# Mutating a nanobody against a FAS1 domain-containing protein

The starting design is a 114-residue nanobody (VHH) modelled against a FAS1 domain-containing protein from Betaproteobacteria.

Target sequence: MNTPDNDIVVNAANSPHFTTYSNALRAAGLESAYKGTGPFTVFAPTNDAFEKLPDGALNALLKDKAKLASVLNFHATRGAIYASEMRSHELPSLQGEALAITRSGTDLDTGFSVNGANGSKKEIEASNGIIHGIDTVMMPKG

Starting design: QVQLVESGGGLVQAGGSLRLSCAASGSISEFLAMGWYRQAPGKQRELVAAIFAGGRIYYADSVKGRFTLSRDNAKNTVYLQMNSLKPEDTAVYYCNVSGPGDYWGQGTQVTVSS

Modelled complex:
Amino acid sequence: MNTPDNDIVVNAANSPHFTTYSNALRAAGLESAYKGTGPFTVFAPTNDAFEKLPDGALNALLKDKAKLASVLNFHATRGAIYASEMRSHELPSLQGEALAITRSGTDLDTGFSVNGANGSKKEIEASNGIIHGIDTVMMPKG
Amino acid sequence: QVQLVESGGGLVQAGGSLRLSCAASGSISEFLAMGWYRQAPGKQRELVAAIFAGGRIYYADSVKGRFTLSRDNAKNTVYLQMNSLKPEDTAVYYCNVSGPGDYWGQGTQVTVSS
């Protein structure tokens, strides 16, 4: 089993599916944090997930660095959680509000949701954690 | 580069209070979370309370209403005020700062006698 060479930030930037997420990390000033020791699990919205936001919502987030950082940290938790090891439970996000993970009953490899956002089967192992693609942007309440 | 030093642990009777302090030796300009974990003998280390970069504070259900996390940015210090202590709170308490680095203190023993 090979250890990935690149951290979460590099892997997101190199993926055609996570270019919006990668740009958001940079805009929020979070690249140095997510290049850190970790381990981290990030539930990264795909580019298609960002396209589901109402018109103008992404641009508004990109202009509000503090809110963007809060949203991005809501998509992350401490620890490396592989899809094969996922089970239904709650975790605190790195924003502080809970991530409720629900395991799907029939697809053990990639069948999960987080706060109602479905896993998109775009899992990337990184040197400091793991990226799971999700099909919807999650918004913290606070 | 950052060293964390915990203090304030000790032996206390049930119902009593302790205040834990965590002083950082270096500047903490970026973080994702900072706070306290604890580990009782034979158990996994668990998150007790944390403050996140946006200011939101988390408390484990077992300590809500009894413990208060606070931060003094001028002194680069995080505090855990522990009231109404129970024997079940007996553990080694660890300060943690995570972000670009992942820093842990050496731990401070809290023992609550019945």
């Amino acid at each position: 089993m090979n250890t990935p060479d690149n951290d979460i930030v590099v892997n997101a930037a190199n993926s055609p599916h996570f270019t919006t997420y990668s740009n958001a990390l940079r805009a929020a000033g979070l690249e140095s944090a997510y290049k850190g020791t970790g381990p981290f699990t990030v539930f990264a919205p795909t580019n298609d997930a960002f396209e589901k936001l109402p018109d103008g919502a992404l641009n508004a987030l990109l202009k509000d660095k503090a809110k963007l950082a809060s949203v991005l940290n809501f998509h992350a938790t401490r620890g490396a959680i592989y899809a094969s090891e996922m089970r239904s439970h709650e975790l605190p996000s790195l924003q502080g509000e809970a991530l409720a993970i629900t395991r799907s009953g029939t697809d053990l490899d990639t069948g999960f949701s987080v706060n109602g956002a479905n896993g998109s089967k775009k899992e990337i192992e990184a040197s400091n954690g793991i990226i799971h693609g999700i099909d919807t942007v999650m918004m913290p309440k606070g | 580069q950052v060293q964390l030093v915990e203090s304030g642990g000790g032996l206390v009777q049930a119902g009593g209070s302790l205040r834990l302090s965590c002083a950082a030796s270096g500047s903490i300009s970026e973080f994702l979370a900072m706070g306290w974990y604890r580990q009782a003998p034979g158990k996994q280390r668990e998150l007790v309370a944390a403050i996140f970069a946006g200011g939101r504070i988390y408390y484990a259900d077992s300590v809500k209403g009894r413990f208060t996390l606070s931060r003094d940015n001028a002194k680069n210090t995080v505090y855990l005020q522990m009231n109404s202590l129970k024997p079940e709170d007996t553990a080694v308490y660890y300060c943690n700062v995570s972000g670009p680095g992942d820093y842990w203190g050496q731990g401070t023993q809290v023992t609550v006698s019945s």

Numbering runs sequentially along each chain and follows no antibody scheme. All structures and outcomes here are computed, and none is measured.

In CDR1, binder E30 hydrogen-bonds to target S32, while L32 rests against target A33, Y34 and F40. In CDR2, F52 covers target L94, Q95 and G96, R56 lies along target Q95 to E97 and forms a salt bridge with E97, and Y58 leans on target P92. In CDR3, N96 hydrogen-bonds to target R78, P100 sits against target S32 and A33, and D102 meets target T37 and pairs with R78.

Every mutation is in the binder. Each mutant is built on and compared with the reference, meaning the best design so far.

## E30R and Y58T

The E30R/Y58T mutant is predicted to bind the target much worse. It has no reliable placement, so its new contacts are unknown. Arginine reverses the charge of the CDR1 residue that hydrogen-bonds to target S32, and threonine removes the CDR2 ring lying on target P92. Either could be responsible, and the starting design remains the reference.

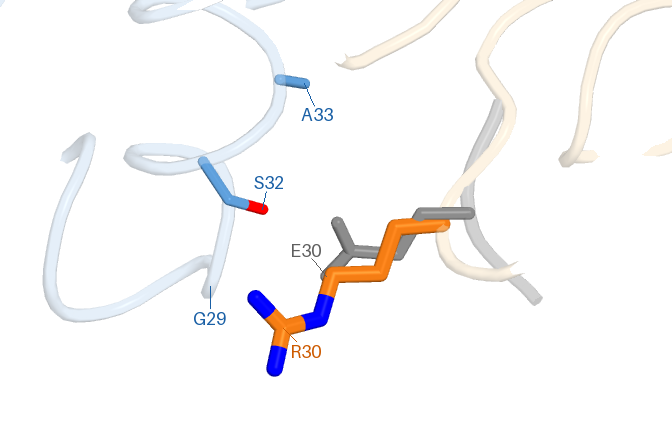
E30R near target G29, S32 and A33, with the old side chain in gray, the new one in orange and target residues in blue. Dashes in these pictures mark polar contacts in a single prediction; the text goes by what most predictions agree on, which may be fewer bonds.

## A33E

With A33E, predicted affinity falls sharply. Binder A33, in CDR1, has no consistent contact with the target, and the glutamate mutant does not settle into a dependable pose. A larger, charged side chain can be costly to accommodate, but the contacts do not explain this result. The mutation is set aside.

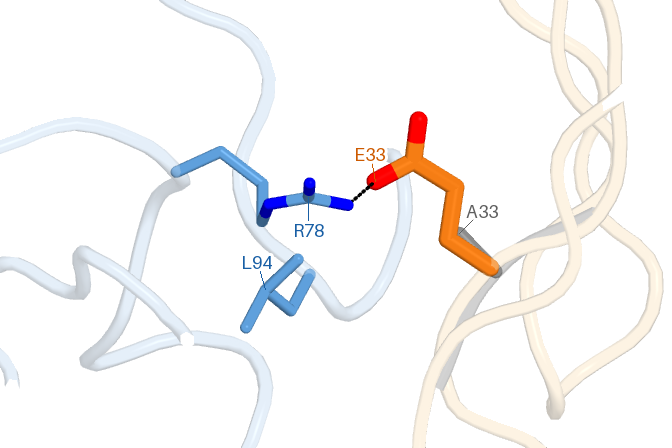
A33E with target R78 and L94.

## L32V and Y58K

The computed outcome of L32V with Y58K is a large loss of target engagement. Valine shortens the side chain that reaches target A33, Y34 and F40, while lysine replaces the ring on target P92 with a flexible, charged chain. Both plausibly weaken nonpolar packing, though the pose is too uncertain to check. The reference is unchanged.

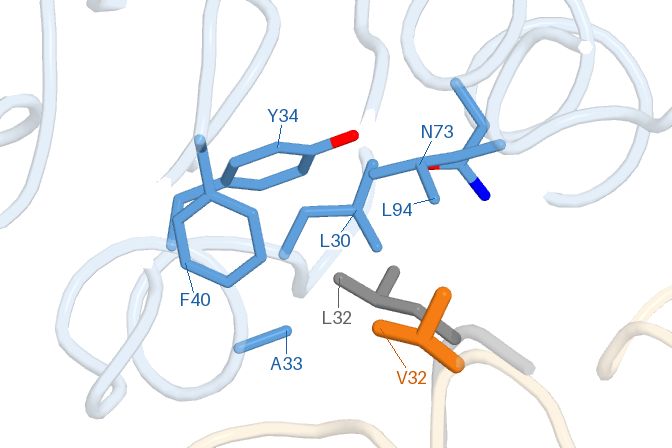
L32V among target L30, A33, Y34, F40, N73 and L94.

## R56N and N96Q

Evaluated together, R56N and N96Q give far weaker predicted binding than the reference. Asparagine at 56 cannot keep the salt bridge to target E97, and glutamine at 96 lengthens the amide side chain that hydrogen-bonds to target R78. No trustworthy complex emerges and the effects cannot be separated, so the pair is dropped.

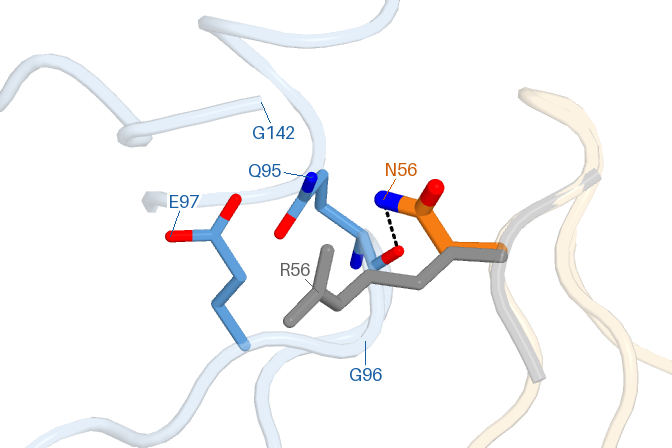
R56N beside target Q95, G96 and E97.

## N96P and G99L

Next come N96P and G99L, which badly hurt predicted binding. Proline removes the amide that engages target R78 and constrains the CDR3 backbone. Leucine adds bulk where binder G99 only grazes target A33, G36, T37 and F40. A distorted or crowded loop is a reasonable guess, but the model cannot place this mutant with confidence. Neither mutation is kept.

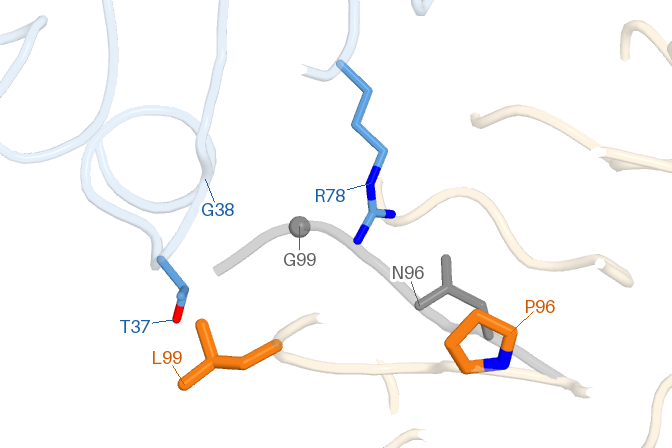
N96P and G99L near target T37, G38 and R78.

## A33E and F52Y

With A33E and F52Y in place, the binder is expected to hold the target more tightly. Binder E33 forms a salt bridge with target R78, where alanine had no steady partner, and binder S98 now touches R78 too. Y52 covers target L94, Q95 and G96 as phenylalanine did.

Since A33E alone fared very poorly, the glutamate appears to depend on its context. The tyrosine may help settle a pose in which the charges meet, although F52Y is not tested alone. This mutant becomes the reference.

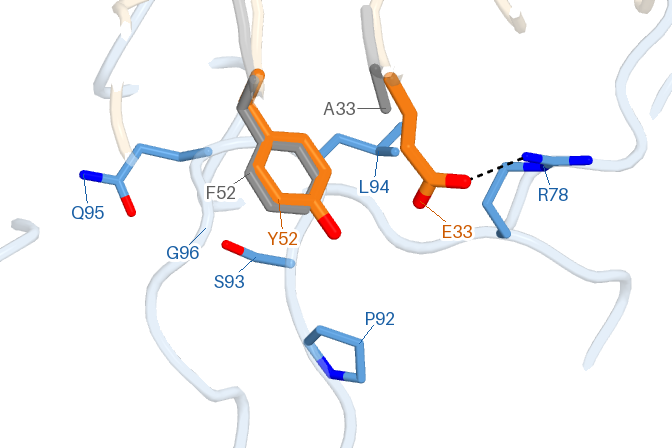
A33E and F52Y with target R78 and the stretch from P92 to G96.

## G54N and S98L

The G54N/S98L mutant is predicted to bind the target better. In CDR2, N54 hydrogen-bonds to the backbone of target Q95, where glycine made no lasting contact. In CDR3, L98 gives up the serine's contact with target R78 and nestles against target A33, F40 and L94, a nonpolar patch well suited to leucine.

The surroundings shift as well. Binder L32 moves from target A33 and Y34 toward L30 and N73, framework Y37 meets target R78, and binder E30 loses its hydrogen bond to target S32. Either mutation could supply the gain, and both enter the reference.

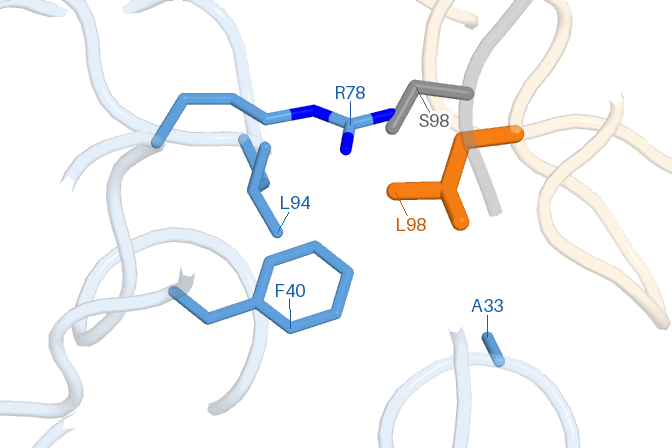
S98L among target A33, F40, R78 and L94.

## G99Y

Predicted affinity drops steeply with G99Y. Binder G99 only brushes target A33, whereas the tyrosine reaches target L30 in a helix. The added contact does not pay off, perhaps because CDR3 needs glycine's small size or backbone freedom to lie close to the target. The reference keeps G99.

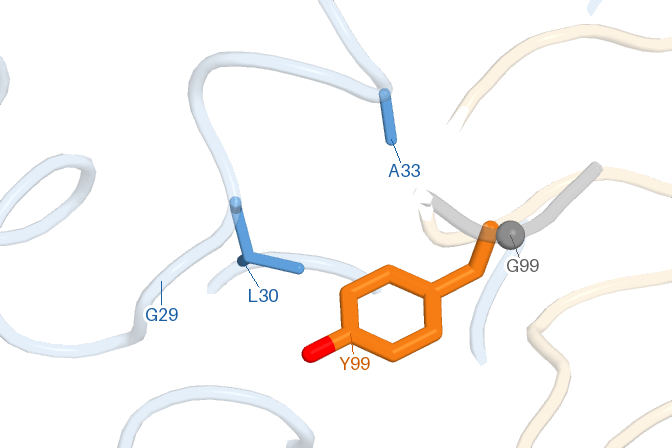
G99Y near target G29, L30 and A33.

## N54R and L98R

For N54R with L98R, the modelled outcome is a heavy loss. The mutations replace the amide bonded to the target Q95 backbone and the leucine seated on target A33, F40 and L94. No reliable pose results. A positive charge at 98 seems ill suited to a nonpolar patch near target R78, but N54R may also contribute. Both are discarded.

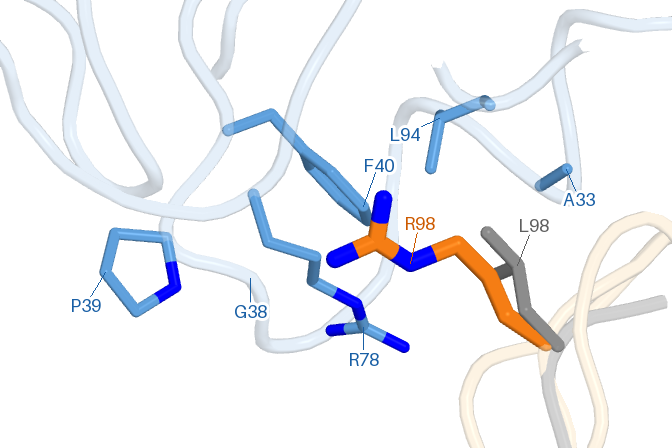
L98R with target A33, F40, R78 and L94.

## Y58F

On evaluation, Y58F is predicted to bind about as strongly as the reference. Phenylalanine lies against target P92 just as tyrosine does. Aromatic faces pack well against proline rings, and the hydroxyl appears to add little here. With no clear gain, Y58 stays.

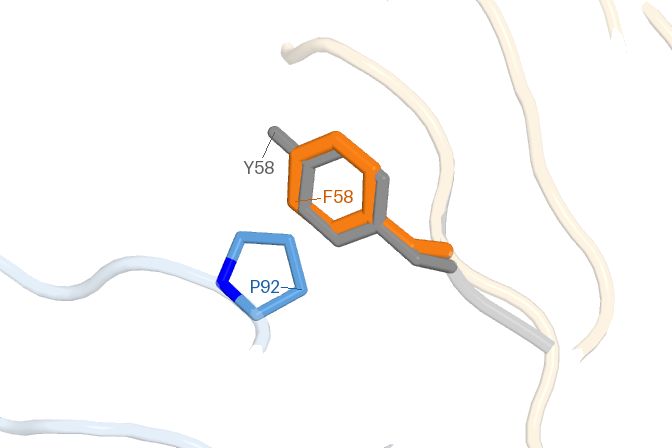
Y58F beside target P92.

## Y52F and D102S

Next, Y52F and D102S together greatly weaken predicted binding. In the current reference, binder D102 touches target G36, hydrogen-bonds to the backbone of T37 and G38, and forms a salt bridge with R78. Serine keeps only a glancing contact with T37. F52 still covers target L94 to G96 but loses the contact Y52 now has with P92.

Binder L32 also slips back toward target A33 and Y34, and L98 leaves target A33. Losing the aspartate's network is a likely cause, though the missing hydroxyl may matter too. The reference stands.

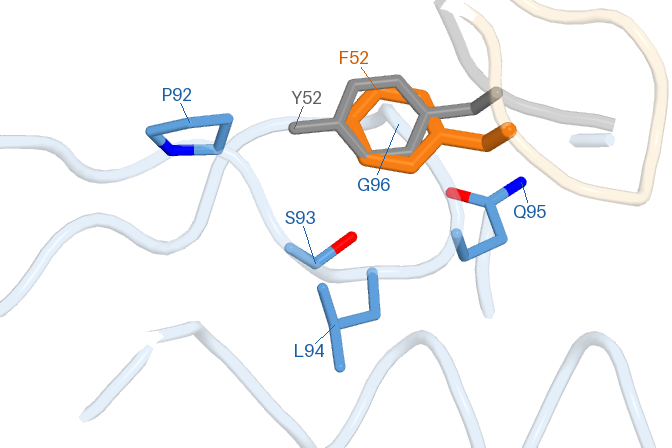
Y52F along target P92 to G96.

## L32I

Once L32I is introduced, the binder is expected to grip the target more tightly. Isoleucine keeps the leucine's contacts with target L30 and N73 and also reaches target L94. The two side chains are the same size and similarly hydrophobic, so the earlier branch point probably gives a better fit. This single mutation is carried into the reference.

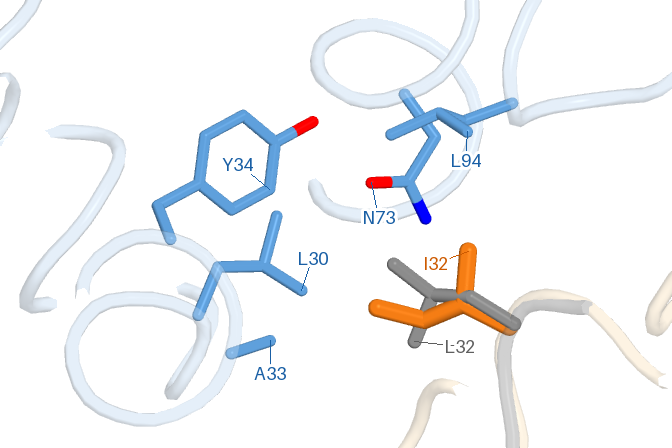
L32I among target L30, A33, Y34, N73 and L94.

## N54Y and D102Y

The N54Y/D102Y mutant is predicted to bind far worse. Bulky rings replace two short polar side chains, one bonded to the target Q95 backbone and the other to the T37 and G38 backbone and to R78. Tyrosine is unlikely to reproduce that close geometry and lacks the aspartate's charge. The pose is unresolved, so the blame cannot be divided, and neither mutation is retained.

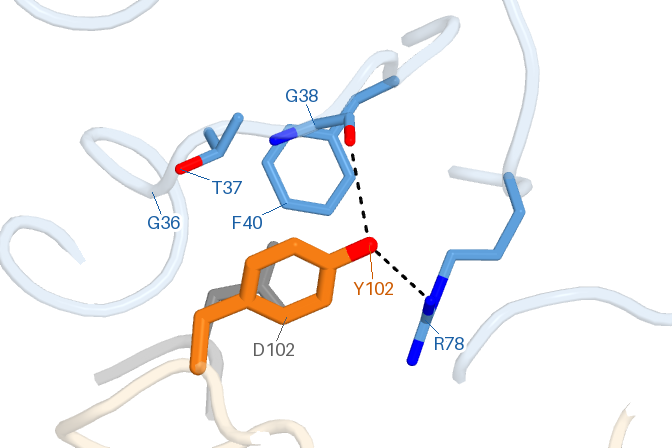
D102Y near target G36, T37, G38, F40 and R78.

## R56N and P100A

Predicted affinity increases with R56N and P100A. N56 gives up the arginine's salt bridge with target E97, but stays against target G96 and hydrogen-bonds to its backbone. A100 keeps the hydrogen bond that the proline's backbone makes to target S32, while binder I32 loses touch with target N73.

A short amide may suit this target strand, or alanine may relax CDR3, and the pair does not tell us which. R56N fared very poorly alongside N96Q in the starting design, so its partner or background evidently matters. Both mutations join the reference.

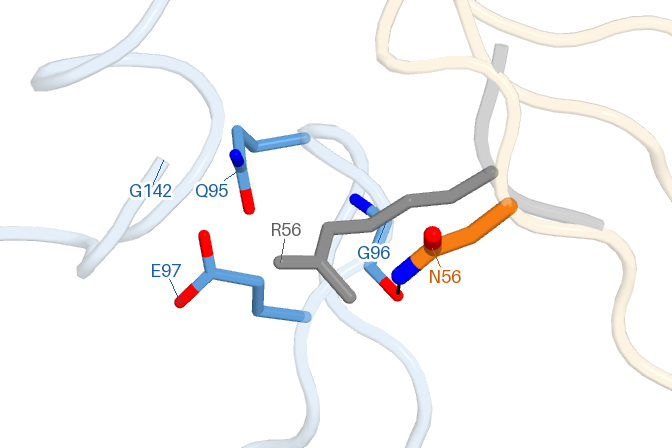
R56N with target Q95, G96 and E97.

## E33K

The computed result of E33K is a large loss of engagement. The salt bridge with target R78 gives way to a lysine close to that same positive charge. CDR2 loosens too, as binder Y52 leaves target P92 and N56 leaves target G96, although I32 picks up target L30. Repulsion is the likely cause, and the reference keeps E33.

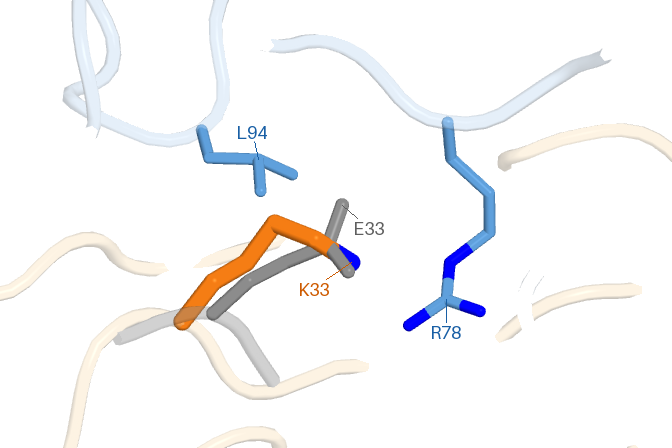
E33K with target R78 and L94.

## Y58W and A100G

Evaluated as a pair, Y58W and A100G are predicted to bind about as well as the reference. Tryptophan takes over the contact with target P92, and binder I32 regains target N73. G100 preserves the hydrogen bond to target S32, which uses the binder's backbone and needs no side chain. Both mutations look tolerated, though opposing effects could cancel. The reference does not change.

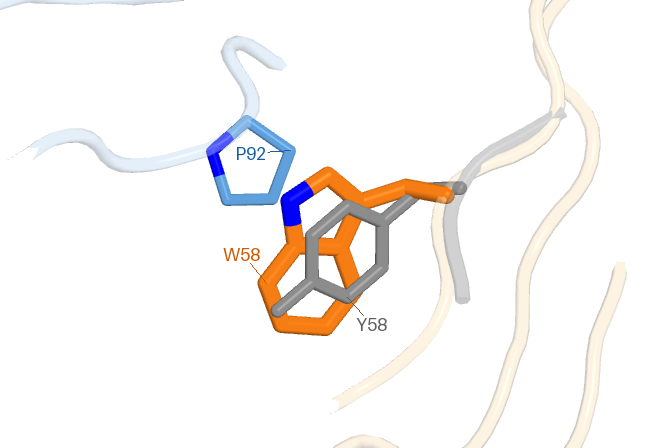
Y58W beside target P92.

## Y58N and D102M

Next are Y58N and D102M, which severely reduce predicted binding. N58 still touches target P92, but without an aromatic face. M102 lies against target G36, T37, F40 and R78, yet has neither the aspartate's hydrogen bonds to the target backbone nor its salt bridge. Nonpolar contact seems a poor substitute for those bonds, although the lost ring may share the cost. Both are rejected.

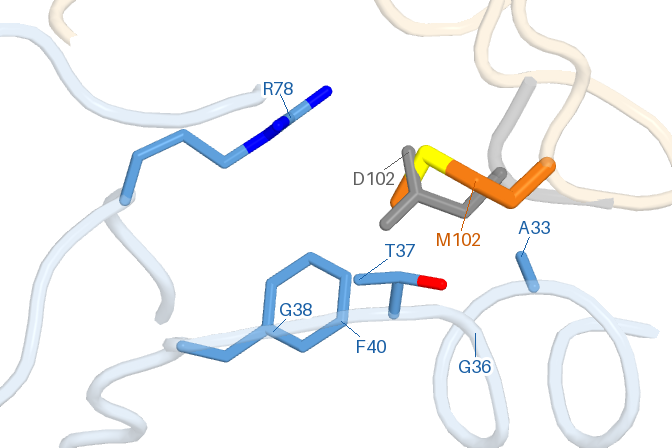
D102M among target A33, G36, T37, G38, F40 and R78.

## Y52N and G99N

With Y52N and G99N, the binder is expected to hold the target far more loosely. Asparagine at 52 removes the ring spanning target P92, L94, Q95 and G96. At 99 it adds a side chain where glycine skims target A33. Lost packing and a crowded CDR3 are both plausible, but the complex is too uncertain to distinguish them. The reference is retained.

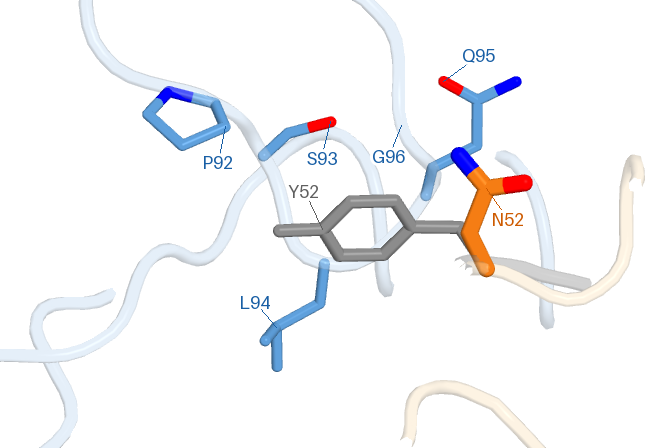
Y52N along target P92 to G96.

## The final design

The best design overall is the reference established by R56N and P100A. It carries L32I, A33E, F52Y, G54N, R56N, S98L and P100A, has a confidently modelled interface, and is predicted to bind far better than the start.

Final design: QVQLVESGGGLVQAGGSLRLSCAASGSISEFIEMGWYRQAPGKQRELVAAIYANGNIYYADSVKGRFTLSRDNAKNTVYLQMNSLKPEDTAVYYCNVLGAGDYWGQGTQVTVSS

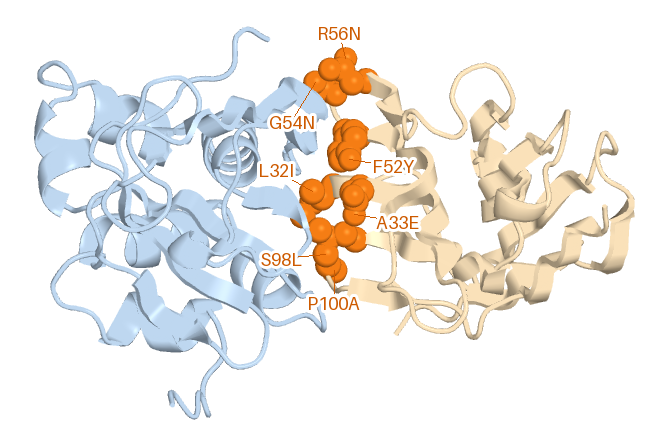
The whole final complex, with the target in pale blue, the binder in pale orange and side chains that differ from the start as orange spheres.

## What this target wants

The predictions favor acidic and polar partners around target R78. Binder E33 and D102 form salt bridges with it, N96 hydrogen-bonds to it and framework Y37 rests against it. D102 also bonds to the backbone of the target loop at T37 and G38. The benefit of E33 appears only in designs that also have Y52.

On the neighbouring nonpolar surface, the models favor branched aliphatic side chains, with binder L98 on target A33, F40 and L94, and I32 on L94. Along target P92 to G96, they favor tyrosine at binder position 52, an aromatic ring at 58, and short amides at 54 and 56 that bond to the target backbone. The salt bridge to target E97 appears dispensable. Binder position 100 reaches target S32 through its backbone and accepts alanine or glycine.

The predictions argue against a positive charge at binder position 33 and against enlarging G99, with a single mutation supporting each. They also disfavor arginine at 98, replacing N96 or D102, and removing the ring at 52 or 58, though that evidence comes only from paired mutations.